The starting design is a 118-residue nanobody that sits across the strands and neighbouring loops of its target, an ACT domain-containing protein from an Armatimonadota bacterium. Every structure and binding effect here is computed, not measured.

Target: MYNEVRVFVENKPGKLSRVVELLGNAHIDLLALDVADEGQYGVFKILTAEPDRARQVLADAGMTVAFNRVAVIEIEDKPGGLIGLANALERGGLNVTEAYGCILERGKRALFVIKGENLEAIESAASEAGLKSLESLE

Starting nanobody: QWQLVESGGGLVQAGGSLRLSCTASGFPGRILLEGWYRQTAGNEREWVAFIFSNGKATYADSVKGRFTISRDNAKNTVYLQMNSLKPEDTAVYYCATLDVENPGRFSWGQGTPVTVSS

A model of the two together, with the target as the first chain:
């Protein structure tokens, strides 16, 4: 399991650029970013190799920040590289509530980030498909 | 298992005031965001106010200037001070909370009814 960083903002205008600026000034790379609109507040979902530093930098700037536990599954960056995982999740009847991918090494390594009700079962399904779950991205 | 318990609802005349409370009973963790929604029969819940863990408060336009949200961290309690109440404020008021263990899903209270008579 891995920590996705979540920033909760009362409104989104100007806040995304501020988050990116804060992390950039701290030399923290963003591997992936998702923006969710919950109507009356916004959520920025940040995948980084340095989640503890990112959380601290954003919290020190007065932002509302938490970790969200996710499964991070390493896959091949090739056509069909996700099929084995998708089939394993379907066989397990596992509920996936959020998912996204990012490329670590083009043509070689990619990550698939999964949120669901049972992360242990999701990671077990990935292992049955011969895939590795990551606990560190450094 | 922890619960949200609302109180302070009741009947009040227009122009009056009420203070709602929401206490997180048995909660061992930290609150990220808390707020209030309200609902009239046959309608969807309407957002009223939020308070973030950093103390920032936000309000729906319909209540801005009349309602104040605040938090007592020692009591794990959020308050909604409702002043200058109007008949259109009549609703069931629900507390909603995001916590560090479940940052993607609100926990909801049972609701406390508020009636504002003209």
């Amino acid at each position: 399991m891995y920590n996705e960083v979540r920033v909760f903002v009362e409104n989104k205008p100007g806040k995304l650029s501020r988050v990116v600026e804060l992390l950039g000034n701290a030399h923290i790379d963003l591997l992936a970013l998702d923006v969710a609109d919950e109507g009356q507040y916004g959520v920025f979902k940040i995948l980084t190799a340095e989640p503890d530093r990112a959380r601290q930098v954003l919290a020190d700037a007065g932002m509302t920040v938490a970790f969200n536990r996710v499964a991070v599954i390493e896959i091949e960056d090739k056509p069909g590289g996700l099929i084995g995982l998708a089939n394993a999740l379907e066989r397990g009847g596992l509920n996936v509530t959020e998912a996204y991918g990012c490329i670590l090494e083009r043509g070689k390594r990619a990550l698939f980030v999964i949120k669901g009700e049972n992360l242990e079962a999701i990671e077990s399904a990935a292992s049955e498909a011969g895939l590795k779950s990551l606990e560190s991205l450094e | 298992q922890w619960q949200l318990v609302e109180s302070g609802g009741g009947l009040v005349q227009a122009g009056g005031s009420l203070r709602l409370s929401c206490t997180a009973s048995g909660f061992p963790g930290r609150i990220l965001l808390e707020g209030w929604y309200r609902q009239t029969a046959g309608n969807e819940r309407e957002w009223v106010a939020f308070i973030f863990s950093n103390g920032k408060a936000t309000y729906a336009d319909s209540v801005k200037g009349r309602f104040t949200i605040s938090r007592d961290n020692a009591k794990n309690t959020v308050y909604l001070q409702m002043n200058s109440l109007k008949p259109e404020d009549t609703a069931v008021y629900y507390c909603a909370t995001l916590d560090v263990e479940n940052p993607g899903r609100f926990s909801w209270g049972q609701g406390t009814p508020v009636t504002v008579s003209s």

The nanobody's Leu32, Phe52, Leu98 and Pro103 gather around target Phe8, on a strand. Its Leu33, Phe50, Phe52, Leu98 and Phe106 surround target Tyr41, in a loop, while its Trp47 and Phe50 meet target Gln40. Each mutant carries swaps in the best nanobody so far, called the current lead.

Q: Lysine 56 to valine with aspartate 99 to proline: good idea or bad idea for binding?

A: Bad idea; predicted binding drops. Lys56 in CDR2 forms a salt bridge with target Glu10, while Asp99 has no steady contact. The mutant cannot be placed reliably, and either swap could be responsible.

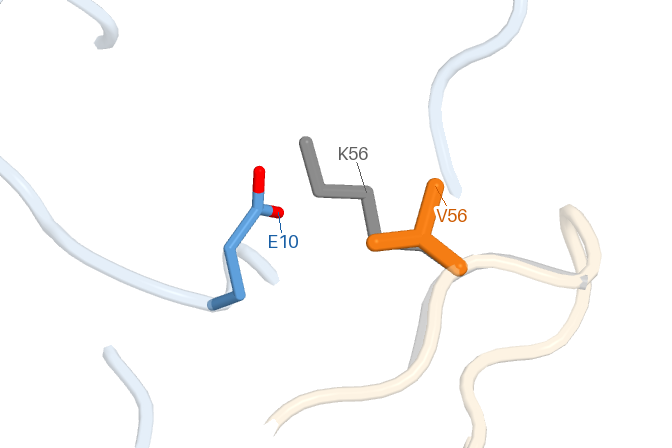
Lysine 56 to valine, overlaid on the lead's pose by target Glu10, with the old side chain gray, the new orange and the target blue. These views use one predicted model apiece and draw its polar contacts as dashes; only those that persist from model to model count as bonds in the text.

Q: Any binding penalty from phenylalanine 52 to valine?

A: Yes, a predicted penalty. This CDR2 ring spans target Phe8, Val9, Glu10 and Tyr41. Valine is probably too small to bridge them, and no convincing pose emerges.

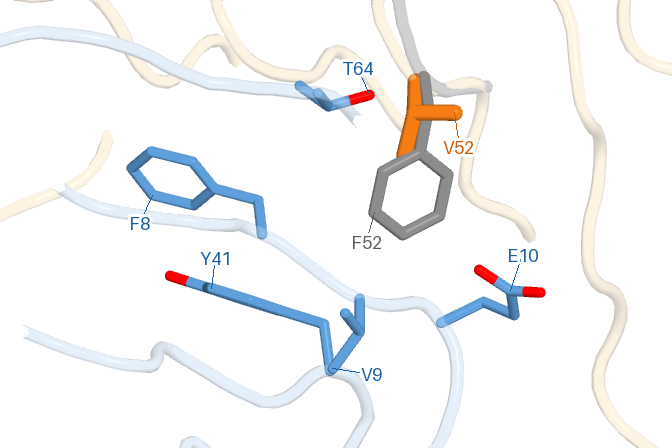
Phenylalanine 52 to valine, overlaid by target Phe8, Glu10 and Tyr41.

Q: What's the likely effect of leucine 33 to threonine plus phenylalanine 50 to tryptophan?

A: A loss in binding is expected. Both original residues lean on target Tyr41. Shrinking one and enlarging the other may spoil that fit, though the mutant's placement is uncertain.

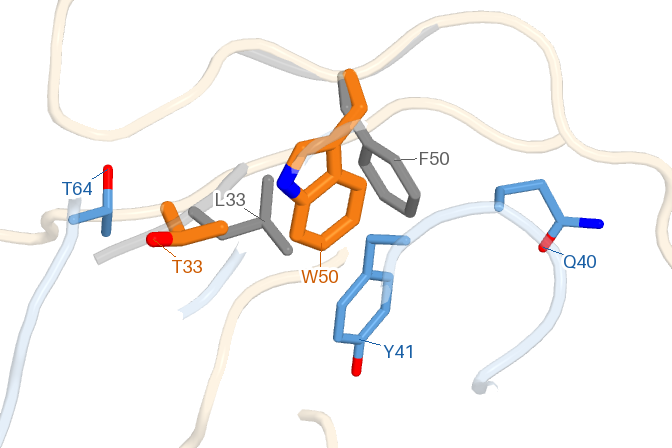
Leucine 33 to threonine and phenylalanine 50 to tryptophan, overlaid by target Gln40 and Tyr41.

Q: Is leucine 32 to histidine with phenylalanine 50 to asparagine an improvement?

A: No, it's a predicted step backward, with no dependable pose. Leu32 covers target Phe8, Thr64 and Ala66, and Phe50 covers target Gln40 and Tyr41. Polar replacements plausibly pack these surfaces less well.

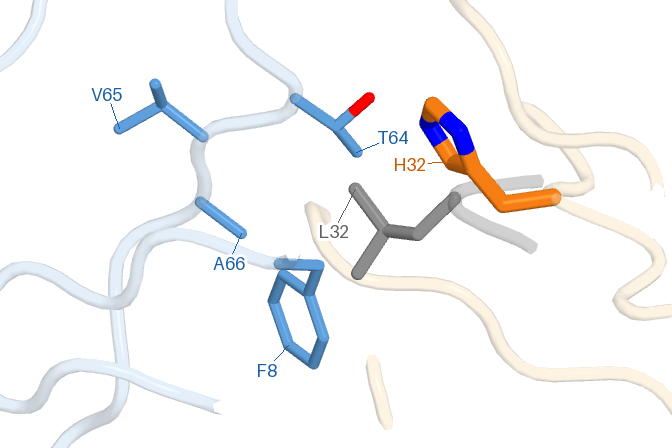
Leucine 32 to histidine, overlaid by target Phe8, Thr64 and Ala66.

Q: Following phenylalanine 50 to tyrosine and threonine 58 to arginine, how does binding compare?

A: It is modelled as worse. Thr58 rests on target Glu10, which arginine might attract, and tyrosine adds only a hydroxyl to the ring beside target Tyr41. Still, the mutant finds no clear seat, leaving the cause open.

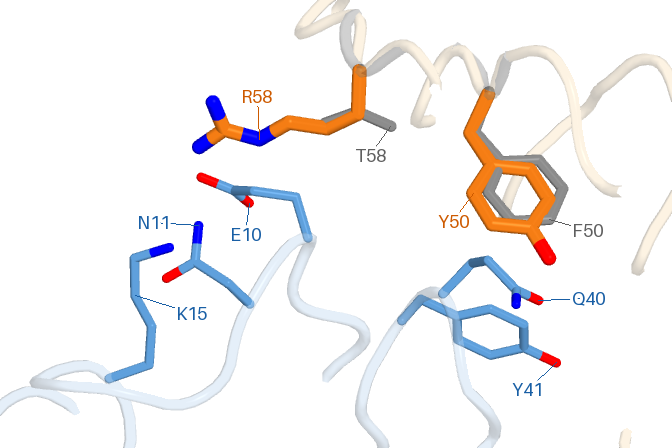
Phenylalanine 50 to tyrosine and threonine 58 to arginine, overlaid by target Glu10, Gln40 and Tyr41.

Q: Threonine 58 to aspartate with leucine 98 to arginine: good idea or bad?

A: Bad; computed binding falls and the pose is unresolved. Aspartate may repel target Glu10, and arginine would put a charge where leucine fits against target Phe8 and Tyr41.

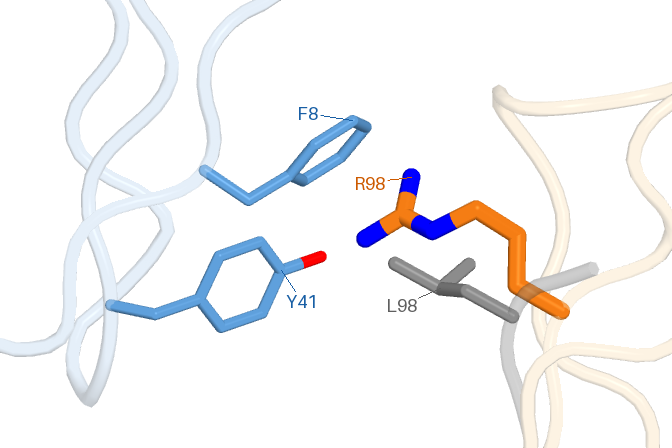
Leucine 98 to arginine, overlaid by target Phe8 and Tyr41.

Q: Any penalty from leucine 32 to tyrosine?

A: Yes, the prediction shows one, and offers no trustworthy pose. The spot that leucine fills against target Phe8, Thr64 and Ala66 may be too snug for a ring.

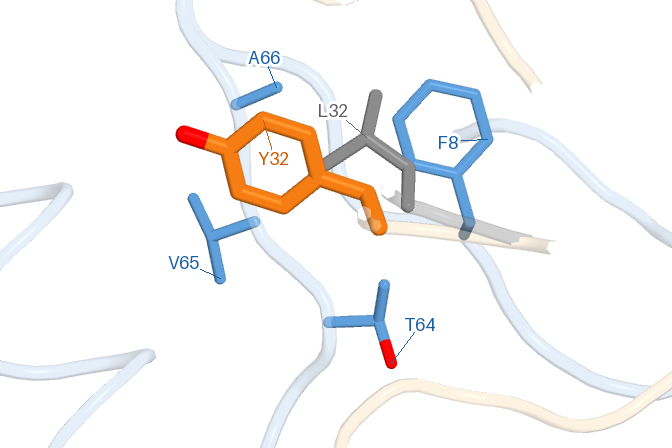
Leucine 32 to tyrosine, with target Phe8, Thr64 and Ala66.

Q: What's the likely effect of serine 53 to asparagine?

A: A predicted loss. Ser53 only grazes target Thr64, and the mutant has no reliable placement. So light a contact does not explain the result.

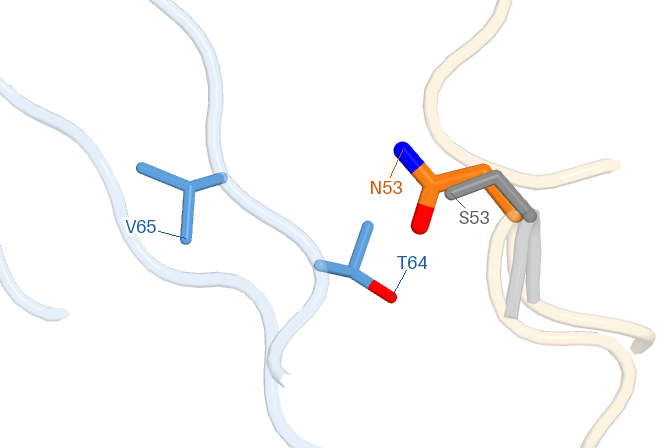
Serine 53 to asparagine, overlaid by target Thr64 and Val65.

Q: Does leucine 33 to methionine with proline 103 to valine improve on the current lead?

A: No, modelled binding slips and the pose becomes uncertain. Leu33 touches target Tyr41, and Pro103 meets target Phe8 and Asn68. Both replacements are hydrophobic, so shape or added flexibility may be at fault.

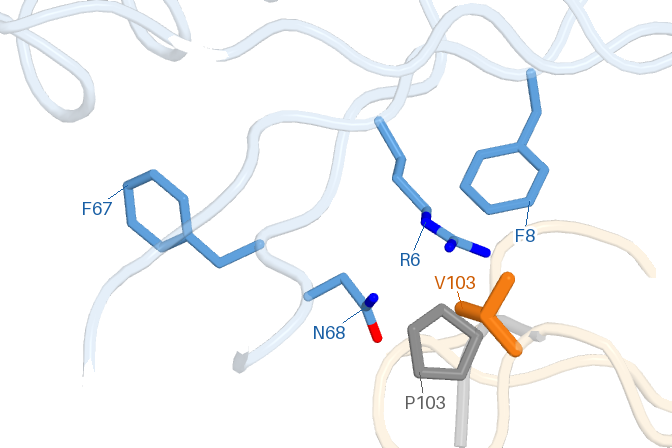
Proline 103 to valine, overlaid by target Phe8 and Asn68.

Q: Following phenylalanine 50 to glutamate, how does the nanobody compare?

A: It is predicted to bind worse, without a settled pose. A carboxylate is probably a poor substitute for the ring against target Gln40 and Tyr41. The starting design remains the current lead.

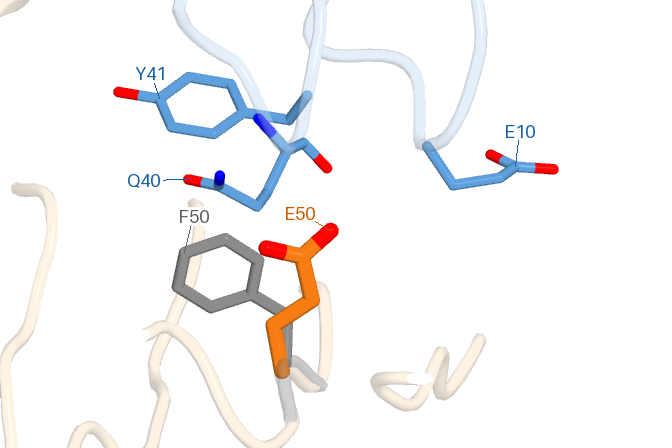
Phenylalanine 50 to glutamate, overlaid by target Gln40 and Tyr41.

Q: Glycine 104 to threonine: good idea or bad?

A: Good idea; predicted affinity rises, making this the current lead. Glycine brushes target Arg6, and threonine lightly touches target Asn68 too. Nanobody Arg30 gains a hydrogen bond to the backbone of target Val65, while nanobody Pro103 leaves target Phe8. Replacing flexible glycine may steady CDR3.

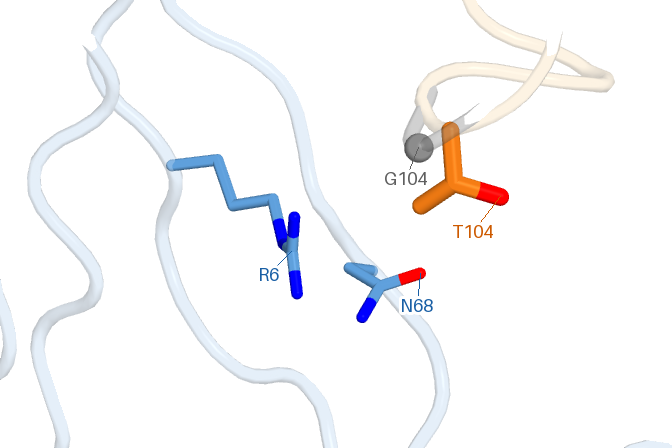
Glycine 104 to threonine, with target Arg6 and Asn68.

Q: Any penalty from serine 53 to glutamine with lysine 56 to threonine?

A: None; it's a predicted bonus, and both swaps carry forward. In the lead, Ser53 now hydrogen-bonds to target Thr64; glutamine packs against that residue instead, perhaps helped by a reach that asparagine lacks. Lys56 by now merely rests on target Glu10, as threonine also does. Neither swap can be credited alone.

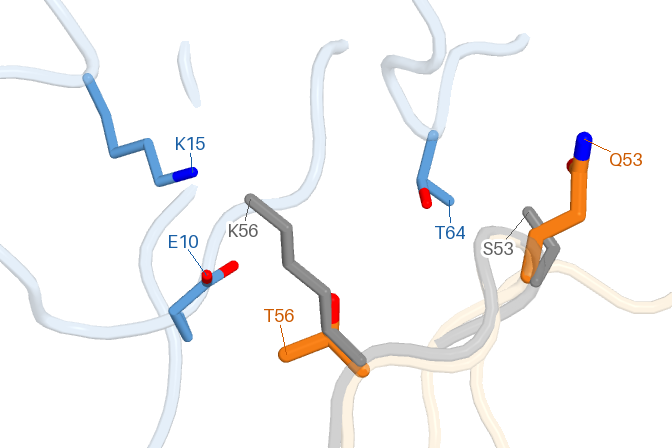
Serine 53 to glutamine and lysine 56 to threonine, with target Glu10 and Thr64.

Q: What's the likely effect of arginine 30 to lysine plus leucine 98 to isoleucine?

A: A computed loss in binding. Lysine avoids Arg30's closeness to the like-charged target Arg55, and isoleucine still meets target Phe8 and Tyr41. Nanobody Gln53 gains a backbone hydrogen bond to target Thr64, while nanobody Thr104 stops packing against target Arg6. These mixed changes give no clear explanation.

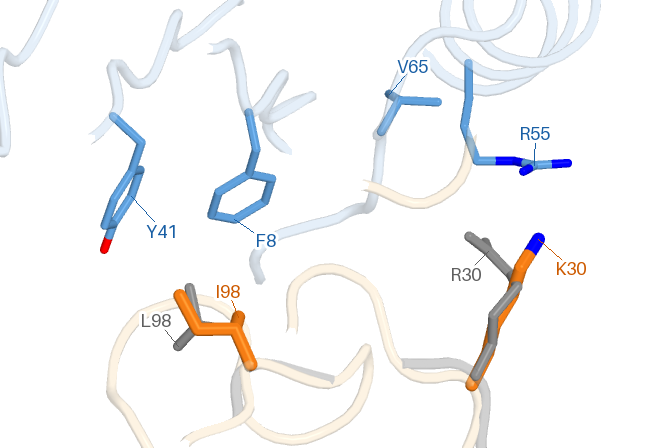
Arginine 30 to lysine and leucine 98 to isoleucine, with target Phe8, Tyr41 and Arg55.

Q: Is proline 103 to tyrosine with arginine 105 to lysine an improvement?

A: No, it's a large predicted step backward. Tyrosine trades proline's contact with target Asn68 for target Arg6 and Phe8, and nanobody Thr104 loses its hold on that arginine. Lysine drops Arg105's salt bridge with target Glu117. Losing that bridge or proline's stiffness could be costly.

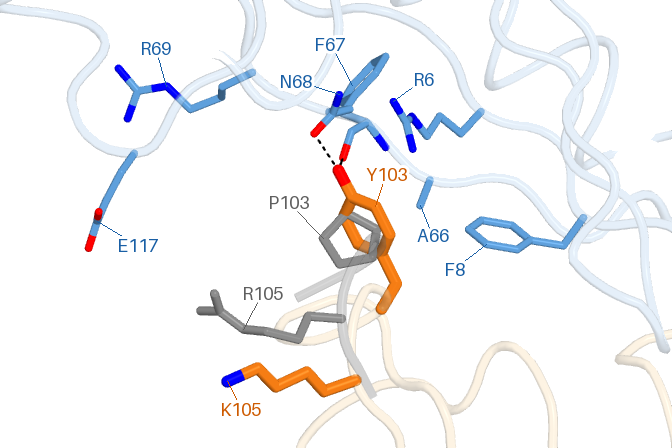
Proline 103 to tyrosine and arginine 105 to lysine, with target Arg6, Phe8, Asn68 and Glu117.

Q: Following threonine 104 to tyrosine, how does binding compare?

A: It is modelled as far worse. The side chain moves from target Arg6 to target Lys115 and the pose shifts, suggesting that a large ring cannot fit where threonine does.

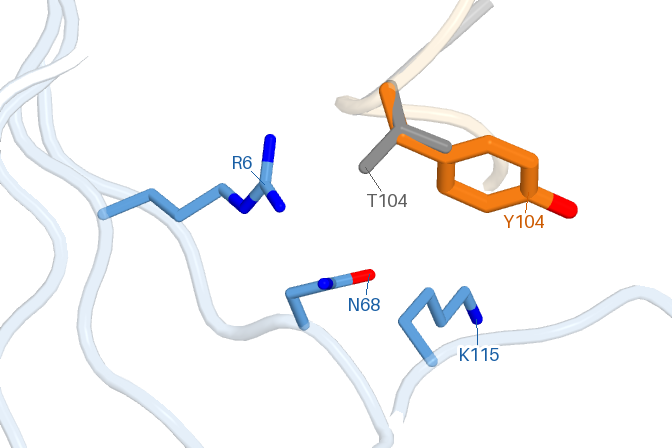
Threonine 104 to tyrosine, with target Arg6, Asn68 and Lys115.

Q: Arginine 30 to glutamate with leucine 98 to aspartate: good idea or bad?

A: Bad; predicted binding drops sharply, leaving no credible pose. Glutamate should relieve the repulsion from target Arg55, but replacing leucine with a charge against target Phe8 and Tyr41 may outweigh that. The pair does not separate these effects.

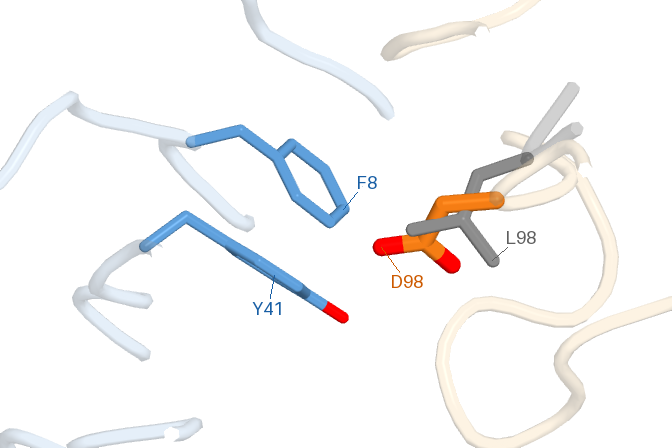
Leucine 98 to aspartate, overlaid by target Phe8 and Tyr41.

Q: Any penalty from isoleucine 31 to proline with valine 100 to proline?

A: None; computed binding improves, and this becomes the current lead. Ile31 has no steady contact, Val100 only skims target Ala66 and Phe67, and neither proline holds the target. They may act by shaping CDR1 and CDR3, since contacts change elsewhere. On the nanobody, Leu33 gains target Phe8, Pro103 gains target Ala66, and Gln53 adds a backbone hydrogen bond to target Thr64. Its Arg30 no longer crowds target Arg55, while its Leu32 releases target Phe8 and Thr64.

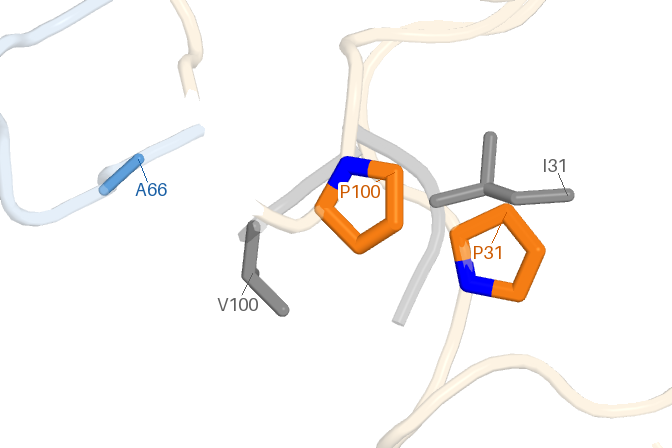
Isoleucine 31 to proline and valine 100 to proline, with target Ala66.

Q: What's the likely effect of phenylalanine 50 to valine?

A: A large predicted loss. Valine keeps target Gln40 but no longer reaches target Tyr41, probably the main cost. Nanobody Thr58 picks up target Glu10, while nanobody Gln53 loses its backbone hydrogen bond to target Thr64.

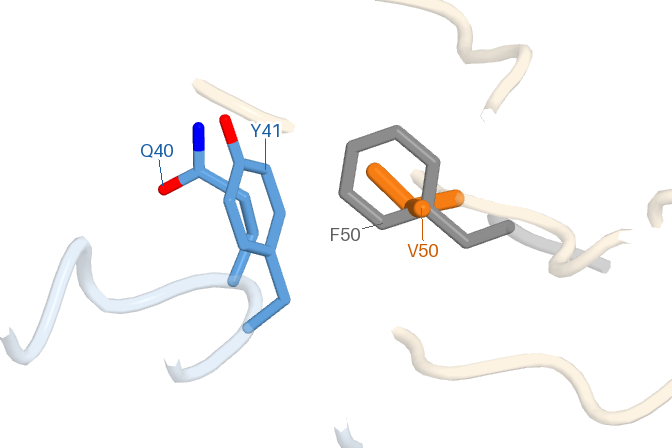
Phenylalanine 50 to valine, with target Gln40 and Tyr41.

The best design overall carries Pro31, Gln53, Thr56, Pro100 and Thr104. It is predicted to bind far better than the start, with a confidently modelled interface.

Final nanobody: QWQLVESGGGLVQAGGSLRLSCTASGFPGRPLLEGWYRQTAGNEREWVAFIFQNGTATYADSVKGRFTISRDNAKNTVYLQMNSLKPEDTAVYYCATLDPENPTRFSWGQGTPVTVSS

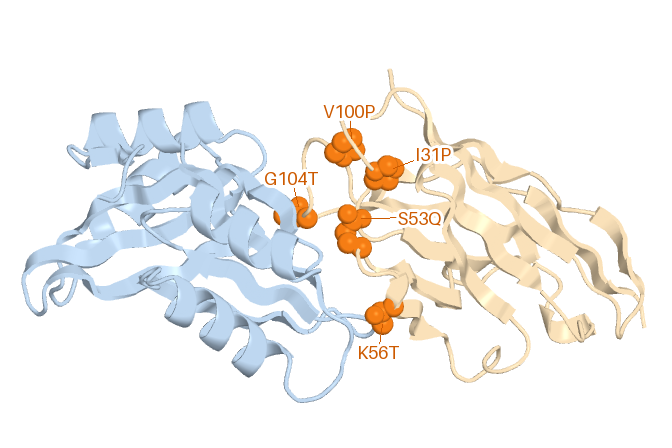
The whole final complex, with the target pale blue, the nanobody pale orange and side chains that differ from the start as orange spheres.

The predictions favor hydrophobic cover for target Phe8 and Tyr41, supplied by nanobody Leu33, Phe50, Phe52, Leu98 and Phe106. Single swaps give the clearest support for keeping phenylalanine at 50 and 52. Around this core, the nanobody sets Trp47 against target Gln40, Leu32 and Pro103 against target Ala66, Gln53 against target Thr64, and Asn54 against target Gly62.

In the nanobody's loops, they also favor compact threonine at 104, glutamine at 53 paired with threonine at 56, and prolines at 31 and 100 together. They disfavor small side chains at 50 or 52, an acid at 50, asparagine at 53, and bulky rings at 32 or 104. Charge at 98 also looks worth avoiding, though that evidence comes only from paired swaps.